# Reading an antibody interface on a DUF937 protein

The binder covered a surface of helix and loop on a DUF937 domain-containing protein from an Actinomycetes bacterium. This surface offered acidic side chains, exposed backbone and a small hydrophobic patch. The binder was an antibody Fv, whose heavy and light chains are each numbered sequentially here. All structures and binding changes came from computation, with nothing measured at the bench.

Target: MSAIDEVKQLIRDRDLSGITQKFRESGLDEQVSSWISKGENLPVVGDQIEKALGNDVVSGIAAKLGITTSQAADEIAQAVPEVVDELTPDGELPRTAS

Starting design: VH: QVQLQESGPGLVKPSETLSLTCTVSGGSISSSNYFWGWIRQPPGKGLEWIGSIYLGRITKYNPSLKSRVTISVDTSKNQFSLKMNSMTAADTAVYYCARKDFFYDNPKSGQLKSSFAYWGQGTLVTVSS VL: QSALTQPPSVSGAPGQRVAISCTGSSANIGRKSDVHWYQQLPRTAPKLLIYGDDNRPSGVPDRFSGSQSGTSASLVITGLQPEDEADYFCQSYDKSRKVHVFGTGTKVTVL

This is the structural model for those sequences.
Amino acid sequence: MSAIDEVKQLIRDRDLSGITQKFRESGLDEQVSSWISKGENLPVVGDQIEKALGNDVVSGIAAKLGITTSQAADEIAQAVPEVVDELTPDGELPRTAS
Amino acid sequence: QVQLQESGPGLVKPSETLSLTCTVSGGSISSSNYFWGWIRQPPGKGLEWIGSIYLGRITKYNPSLKSRVTISVDTSKNQFSLKMNSMTAADTAVYYCARKDFFYDNPKSGQLKSSFAYWGQGTLVTVSS
Amino acid sequence: QSALTQPPSVSGAPGQRVAISCTGSSANIGRKSDVHWYQQLPRTAPKLLIYGDDNRPSGVPDRFSGSQSGTSASLVITGLQPEDEADYFCQSYDKSRKVHVFGTGTKVTVL
Repeated sequence: MSAIDEVKQLIRDRDLSGITQKFRESGLDEQVSSWISKGENLPVVGDQIEKALGNDVVSGIAAKLGITTSQAADEIAQAVPEVVDELTPDGELPRTAS
Repeated sequence: QVQLQESGPGLVKPSETLSLTCTVSGGSISSSNYFWGWIRQPPGKGLEWIGSIYLGRITKYNPSLKSRVTISVDTSKNQFSLKMNSMTAADTAVYYCARKDFFYDNPKSGQLKSSFAYWGQGTLVTVSS
Repeated sequence: QSALTQPPSVSGAPGQRVAISCTGSSANIGRKSDVHWYQQLPRTAPKLLIYGDDNRPSGVPDRFSGSQSGTSASLVITGLQPEDEADYFCQSYDKSRKVHVFGTGTKVTVL
């Protein structure tokens, strides 16, 4: 079980546009744009993950991974740009499909 | 206007550690808007990215060099530094520090572009016994 | 080896057009990464000339233009002037390897 797998599951559950909107609303507009766009991604850090996703989401993932909430936030921070990249191969948000 | 200036020794003996510092003026190395990078150029040859640092703490390294490179920050001096272990003659090069900027391609929320927009003047490091 | 491929040299008379190609792969040019161009005058640092395939920073003359198609990019200089004699490098980000890669470089000679 990896943070990448958990982030993918979170996006399946909540839709990519919904998740990226949470990051934008928490002040991470440039970061989200970089993850969707071509080229190098701006990083995000664990504190920003906790702010954007909220403690309930992050602690739930932490429980599944058998780690602390702080450690989960850090691992999610590394995984999110990668997963958004994988899901935006054309440099834009895809339509919601199943 | 941001300016970057490399400093450090111009001569390093084989097997020793190179230590270079980039002093930044006109901007903060802790800014969330930029990567701060090291790039080198052997005389008469092309450019090679060594590594970058973001937010004063997130490092990225060229995999070919990662085992012997460390990039670090002194926020109180607005400086970032390169250490490269086990220097050989193949490491003789001009070493540049540079800032990687992000730009929006159009005024609406569109594509975000990025490039190494500002460079230091470079410092020649020669590895010689 | 991971470098983007450029011709070693191109030349033209003053006023002429020259083009410099930059060839990569699907991992580093096209859908996942843009191409940037740098001018390097003798004994100076590289200077950003074109970013994001075709954008000119302020202060770069409009005789410089960039384009991208497939896994290749091109830098065109029209109205070639003596001060354009320099080395030119393309650059992109290989997203799968997470490495910034530079082209092999092209020397432009003004005849």

At the start, heavy Phe35, Tyr54, Ile58 and Phe102 covered the patch formed by target Leu42, Pro43 and Val45, while the light chain supplied most of the salt bridges. Each step mutated the reference, meaning the best design so far, and was compared with it.

## 1. Heavy Tyr54→Phe

Heavy Tyr54→Phe was predicted to strengthen binding, and this variant became the reference. Both rings, in CDR-H2, rested against target Leu42 and Pro43, so removing the hydroxyl plausibly gave a better match to these nonpolar neighbours. Heavy Asn33 also gained hydrogen bonds to target Glu30 and Gln31 and contact with Leu42, while light Lys95 lost its bond to the target Ser37 backbone.

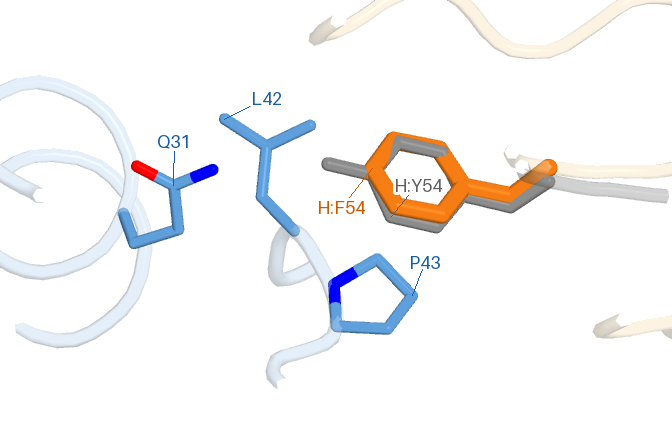
Heavy Tyr54→Phe, with the old side chain in gray, the new one in orange, and target Gln31, Leu42 and Pro43 in blue. In every panel, a dashed line is a polar contact in that particular model; the discussion ignores those that don't recur across predictions.

## 2. Light Lys98→Arg

Light Lys98→Arg left predicted binding about the same and was not kept. Either side chain formed a salt bridge from CDR-L3 to target Glu82, suggesting that the charge mattered more than the group carrying it.

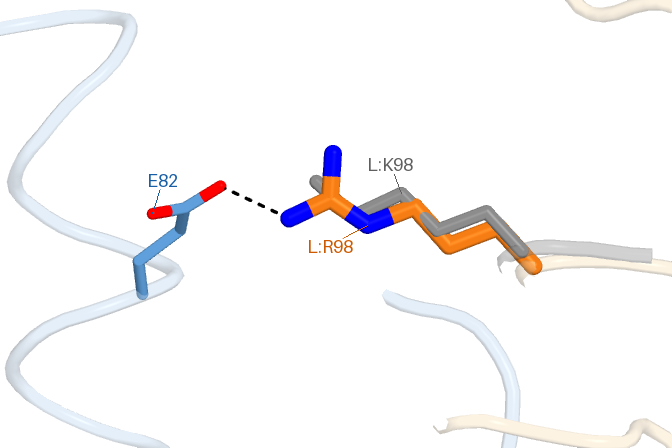
Light Lys98→Arg beside target Glu82.

## 3. Heavy Phe35→Arg and light Ser33→Asp

Combining heavy Phe35→Arg with light Ser33→Asp gave a far poorer predicted binder, which was discarded. Phe35, in CDR-H1, had lain against target Glu40 and Pro43, whereas Ser33 had only grazed target Lys38 and Gly39. The model could not place the variant reliably, so no new contacts could be read. Replacing an interface ring with a charge may have been costly, but either mutation could have been responsible.

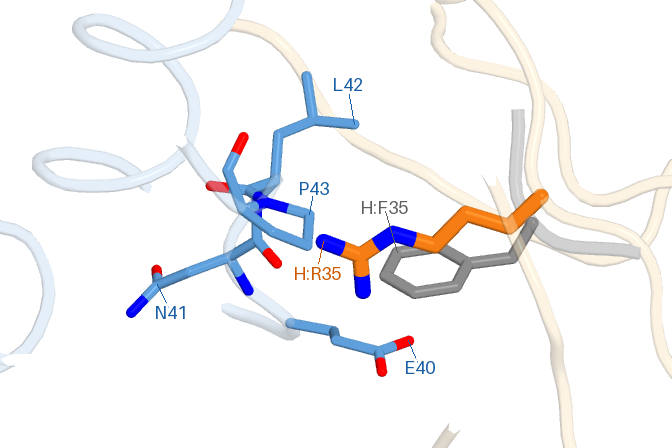
Heavy Phe35→Arg, with the variant overlaid on the earlier design's pose, near target Glu40, Asn41, Leu42 and Pro43.

## 4. Light Gly30→Leu

With light Gly30→Leu, predicted binding hardly moved, and the reference stood. The glycine backbone in CDR-L1 had hydrogen-bonded to target Lys38, which leucine only brushed. That bond appeared dispensable, and the larger side chain found no useful surface to cover.

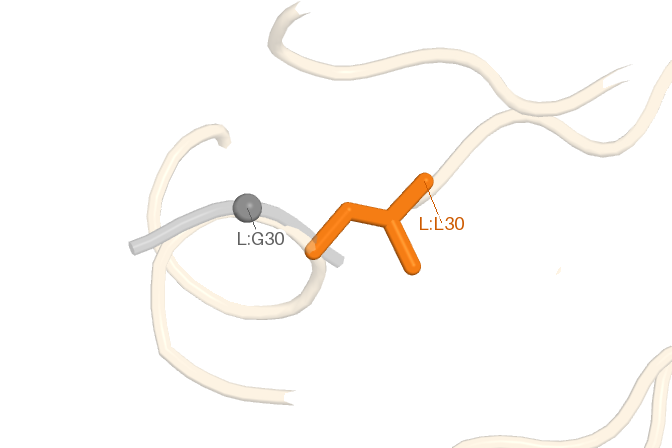
Light Gly30→Leu, with no target residue near enough to be drawn.

## 5. Heavy Phe102→Tyr and light Asp34→Glu

Heavy Phe102→Tyr together with light Asp34→Glu made a design more likely to bind, by the model, and both entered the reference. In CDR-H3, Tyr102 kept the contact with target Leu42, added one with Ser34 and hydrogen-bonded to the Glu40 backbone. Unlike phenylalanine, tyrosine can donate such a bond while its ring stays on a hydrophobic surface.

Light Glu34 still touched target Lys38 but lacked the aspartate's salt bridge. Nearby, light Lys32 gained hydrogen bonds to the backbone of target Trp35, Ile36 and Asp85, while heavy Gly110 and light Gly30 lost their backbone bonds to the target. The hydroxyl offered an attractive explanation, but neither mutation was tested alone.

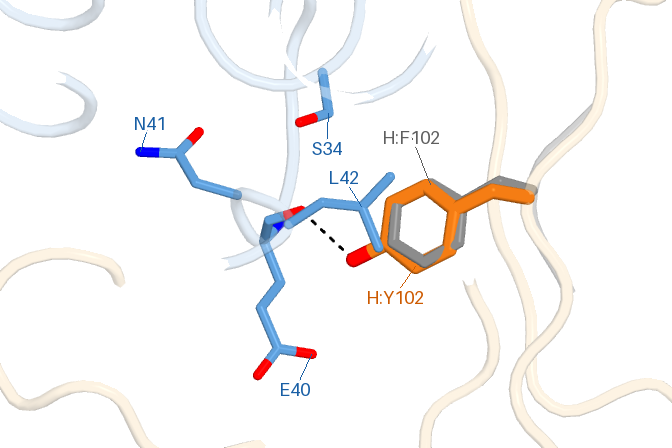
Heavy Phe102→Tyr among target Ser34, Glu40, Asn41 and Leu42.

## 6. Heavy Asn33→Thr

Heavy Asn33→Thr was predicted to weaken binding and was dropped. Asparagine had hydrogen-bonded to target Glu30 and Gln31 and leaned on Glu30 and Leu42. Threonine kept only the nonbonded contact with Glu30. Its shorter, branched side chain probably could not reproduce the reach and bonding geometry of the amide.

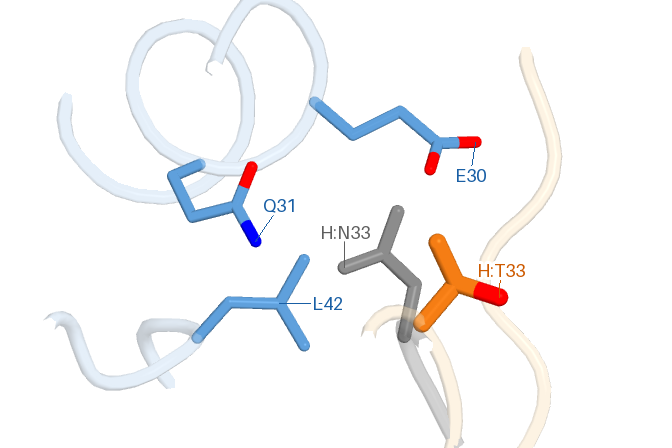
Heavy Asn33→Thr near target Glu30, Gln31 and Leu42.

## 7. Heavy Phe35→Leu and Phe54→His

The pair heavy Phe35→Leu and Phe54→His yielded a poorer predicted binder, so the reference held. Leu35 met target Leu42 in place of Glu40 and Pro43, while His54 stayed on Leu42 and Pro43. Heavy Asn33 lost its hydrogen bonds and its contact with Leu42. Heavy Lys60 gained a salt bridge to target Glu40 and a bond to the Asn41 backbone, which apparently did not make up for disturbing the aromatic cover.

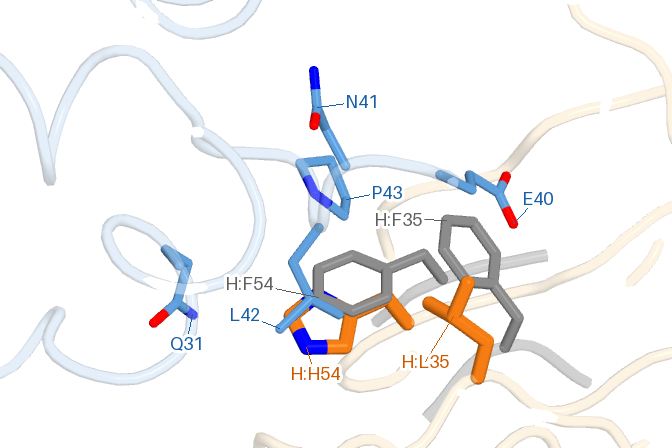
Heavy Phe35→Leu and Phe54→His near target Gln31, Glu40, Asn41, Leu42 and Pro43.

## 8. Heavy Gly110→Asp and light Arg31→Lys

Heavy Gly110→Asp with light Arg31→Lys made little difference to predicted binding, and neither was retained. Asp110, like the glycine, only skimmed target Ser33 and Ser37. Lys31 preserved the salt bridge to target Asp90, as expected when one positive side chain replaces another.

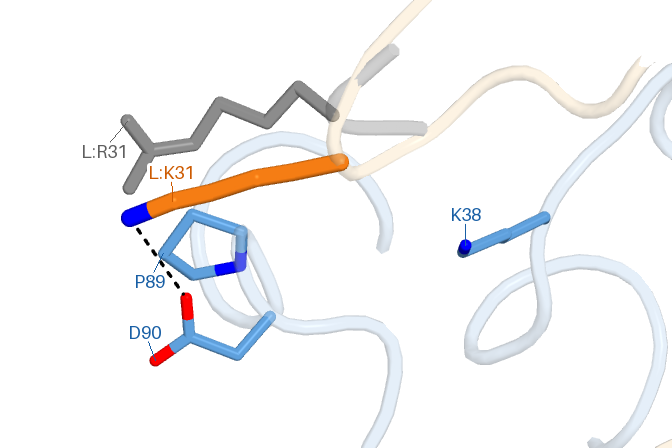
Light Arg31→Lys near target Lys38, Pro89 and Asp90.

## 9. Heavy Arg57→Glu

After heavy Arg57→Glu, the design was about as likely to bind, by the model, and the reference stayed. Arginine had rested on target Val45, whereas glutamate made no lasting contact. Tolerance of both the charge reversal and the lost contact suggested that this CDR-H2 position contributed little.

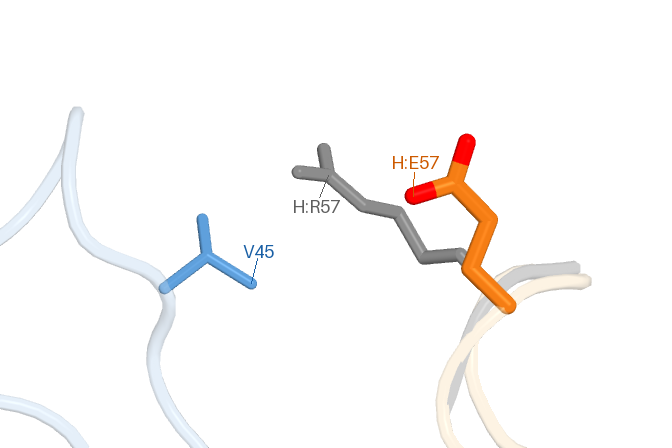
Heavy Arg57→Glu beside target Val45.

## 10. Heavy Phe35→His and Gln111→His

Heavy Phe35→His plus Gln111→His was predicted to weaken binding and was set aside. His35 only grazed the target stretch from Glu40 to Pro43, where phenylalanine had sat firmly. His111 lost the glutamine's hydrogen bond to the target Gly91 backbone. Heavy Asn33 also lost its bond to target Gln31 and its packing against Glu30 and Leu42. Both mutated sites loosened, so the cost could not be assigned to one.

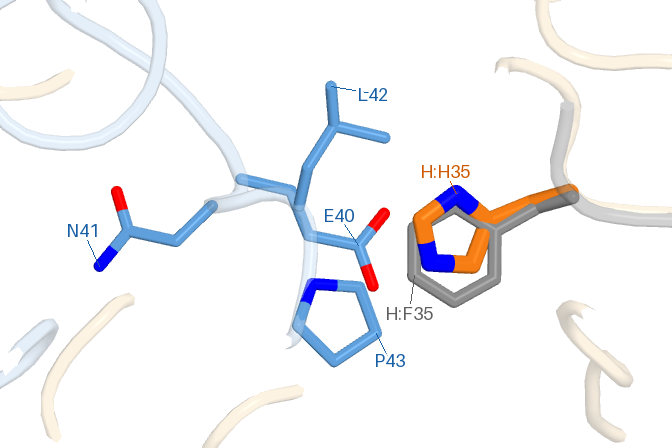
Heavy Phe35→His near target Glu40, Asn41, Leu42 and Pro43.

## 11. Heavy Phe54→His

On its own, heavy Phe54→His made the design less likely to bind, by the model, and was rejected. Histidine kept target Pro43 but let go of Leu42, and heavy Leu112 lost contact with target Glu30. A smaller, more polar ring probably suited this patch less well, consistent with phenylalanine's advantage over tyrosine in step 1.

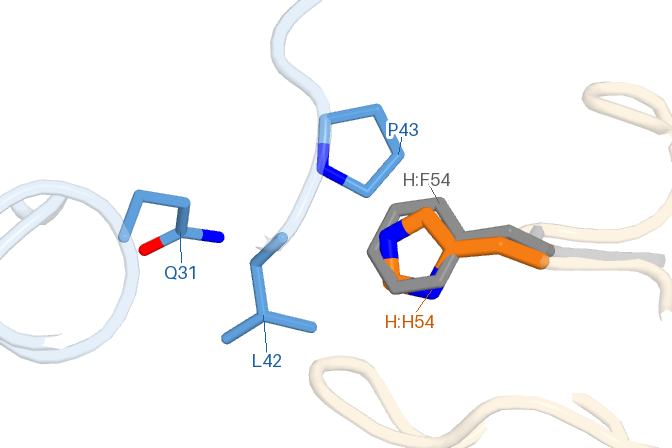
Heavy Phe54→His near target Gln31, Leu42 and Pro43.

## 12. Heavy Ser115→Gly

Predicted binding was essentially unchanged by heavy Ser115→Gly, which was not carried forward. Neither residue at this CDR-H3 position engaged the target consistently. Elsewhere, heavy Tyr104 lost its hold on target Ser33 and light Glu34 picked up target Gly39, with no evident net effect.

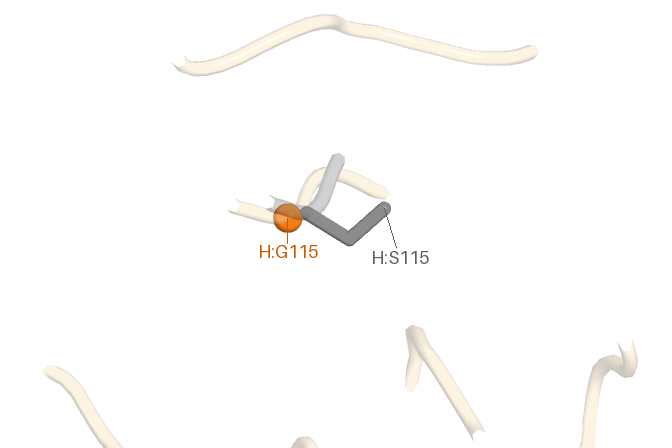
Heavy Ser115→Gly, with no target residue within drawing range.

## 13. Heavy Phe54→His and light Arg31→Lys

A poorer predicted binder resulted from heavy Phe54→His with light Arg31→Lys, leaving the reference in place. His54 again held target Pro43 without Leu42, while Lys31 kept the salt bridge to target Asp90. Light Lys32 traded a backbone bond at target Asp85 for one at Ser37. Given step 11, the histidine was the likelier cause.

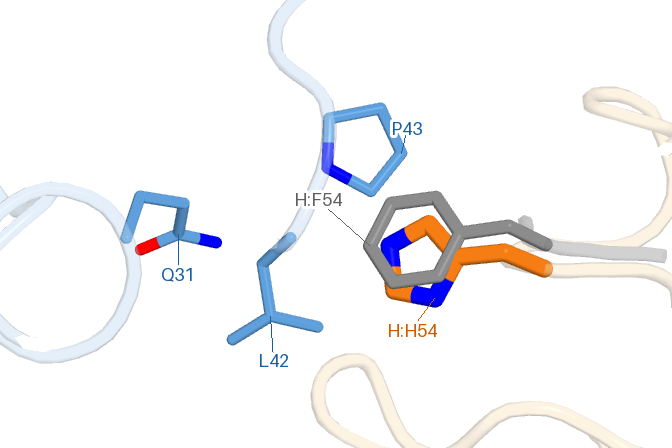
Heavy Phe54→His beside target Gln31, Leu42 and Pro43.

## 14. Heavy Gly110→Asp

Heavy Gly110→Asp alone gave a comparable predicted binder and was not adopted. Where glycine had lightly touched target Ser33 and Ser37, the backbone of Asp110 hydrogen-bonded to Ser33. An additional bond thus did not guarantee a better prediction.

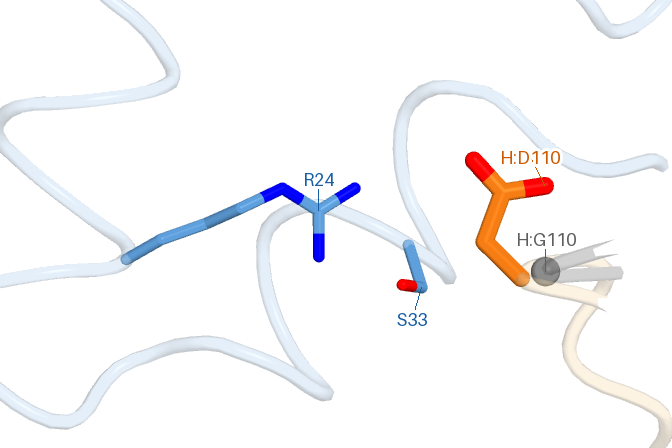
Heavy Gly110→Asp near target Arg24 and Ser33.

## 15. Heavy Arg57→Ile

Heavy Arg57→Ile neither strengthened nor weakened predicted binding appreciably, and the reference remained. Although hydrophobic, isoleucine made only glancing contact with target Val45, perhaps because it lacked arginine's reach. As in step 9, little seemed to depend on this side chain.

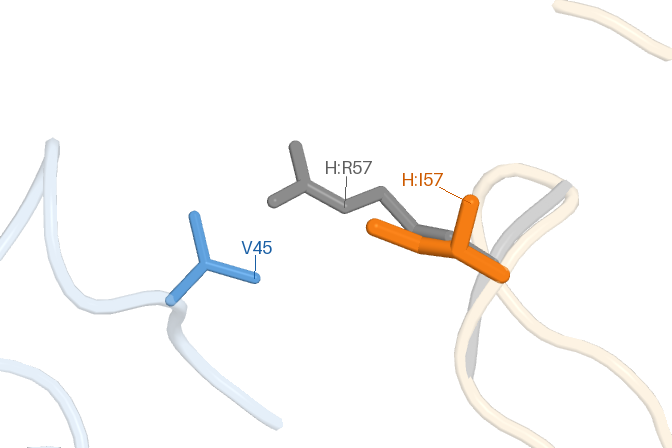
Heavy Arg57→Ile beside target Val45.

## The resulting design

The best design was the reference from step 5, carrying heavy Tyr54→Phe, heavy Phe102→Tyr and light Asp34→Glu. It was a far better predicted binder than the starting design, and its interface was modelled with confidence.

Final design: VH: QVQLQESGPGLVKPSETLSLTCTVSGGSISSSNYFWGWIRQPPGKGLEWIGSIFLGRITKYNPSLKSRVTISVDTSKNQFSLKMNSMTAADTAVYYCARKDYFYDNPKSGQLKSSFAYWGQGTLVTVSS VL: QSALTQPPSVSGAPGQRVAISCTGSSANIGRKSEVHWYQQLPRTAPKLLIYGDDNRPSGVPDRFSGSQSGTSASLVITGLQPEDEADYFCQSYDKSRKVHVFGTGTKVTVL

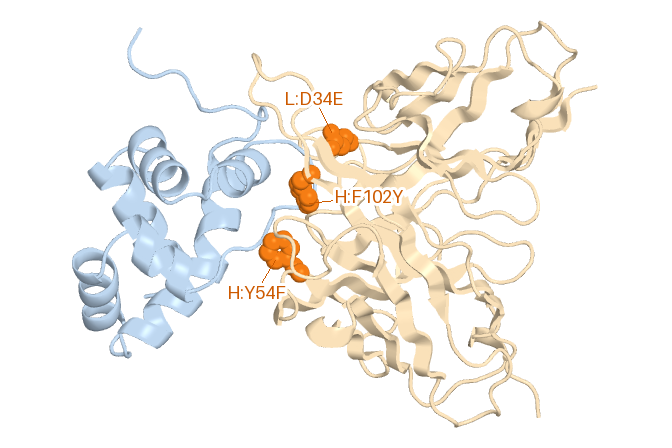
The whole final complex, with the target in pale blue, the binder in pale orange and side chains that differ from the start as orange spheres.

## What this target wants from a binder

The predictions favored aromatic cover around target Leu42 and Pro43. At heavy 54, nonpolar phenylalanine did better than tyrosine or histidine. Phenylalanine also looked preferable at heavy 35, although every replacement came with a second mutation. Tyrosine at heavy 102 combined packing with a backbone hydrogen bond, but its benefit was seen only alongside light Glu34.

Beside this patch, the predictions favored asparagine at heavy 33, whose amide reached target Glu30 and Gln31. Positive side chains matched the target's acids: heavy Lys100 at Glu40, light Arg31 at Asp90, light Lys32 and Lys95 at Asp85, and light Lys98 at Glu82. Lysine and arginine seemed interchangeable at light 31 and 98, though the need for these charges was never tested by removing them.

Heavy 57, 110 and 115 and light 30 tolerated the mutations tried but offered no gain. The changes to avoid, by the model, were a more polar ring at heavy 54, threonine at heavy 33 and, less certainly, loss of the phenylalanine at heavy 35.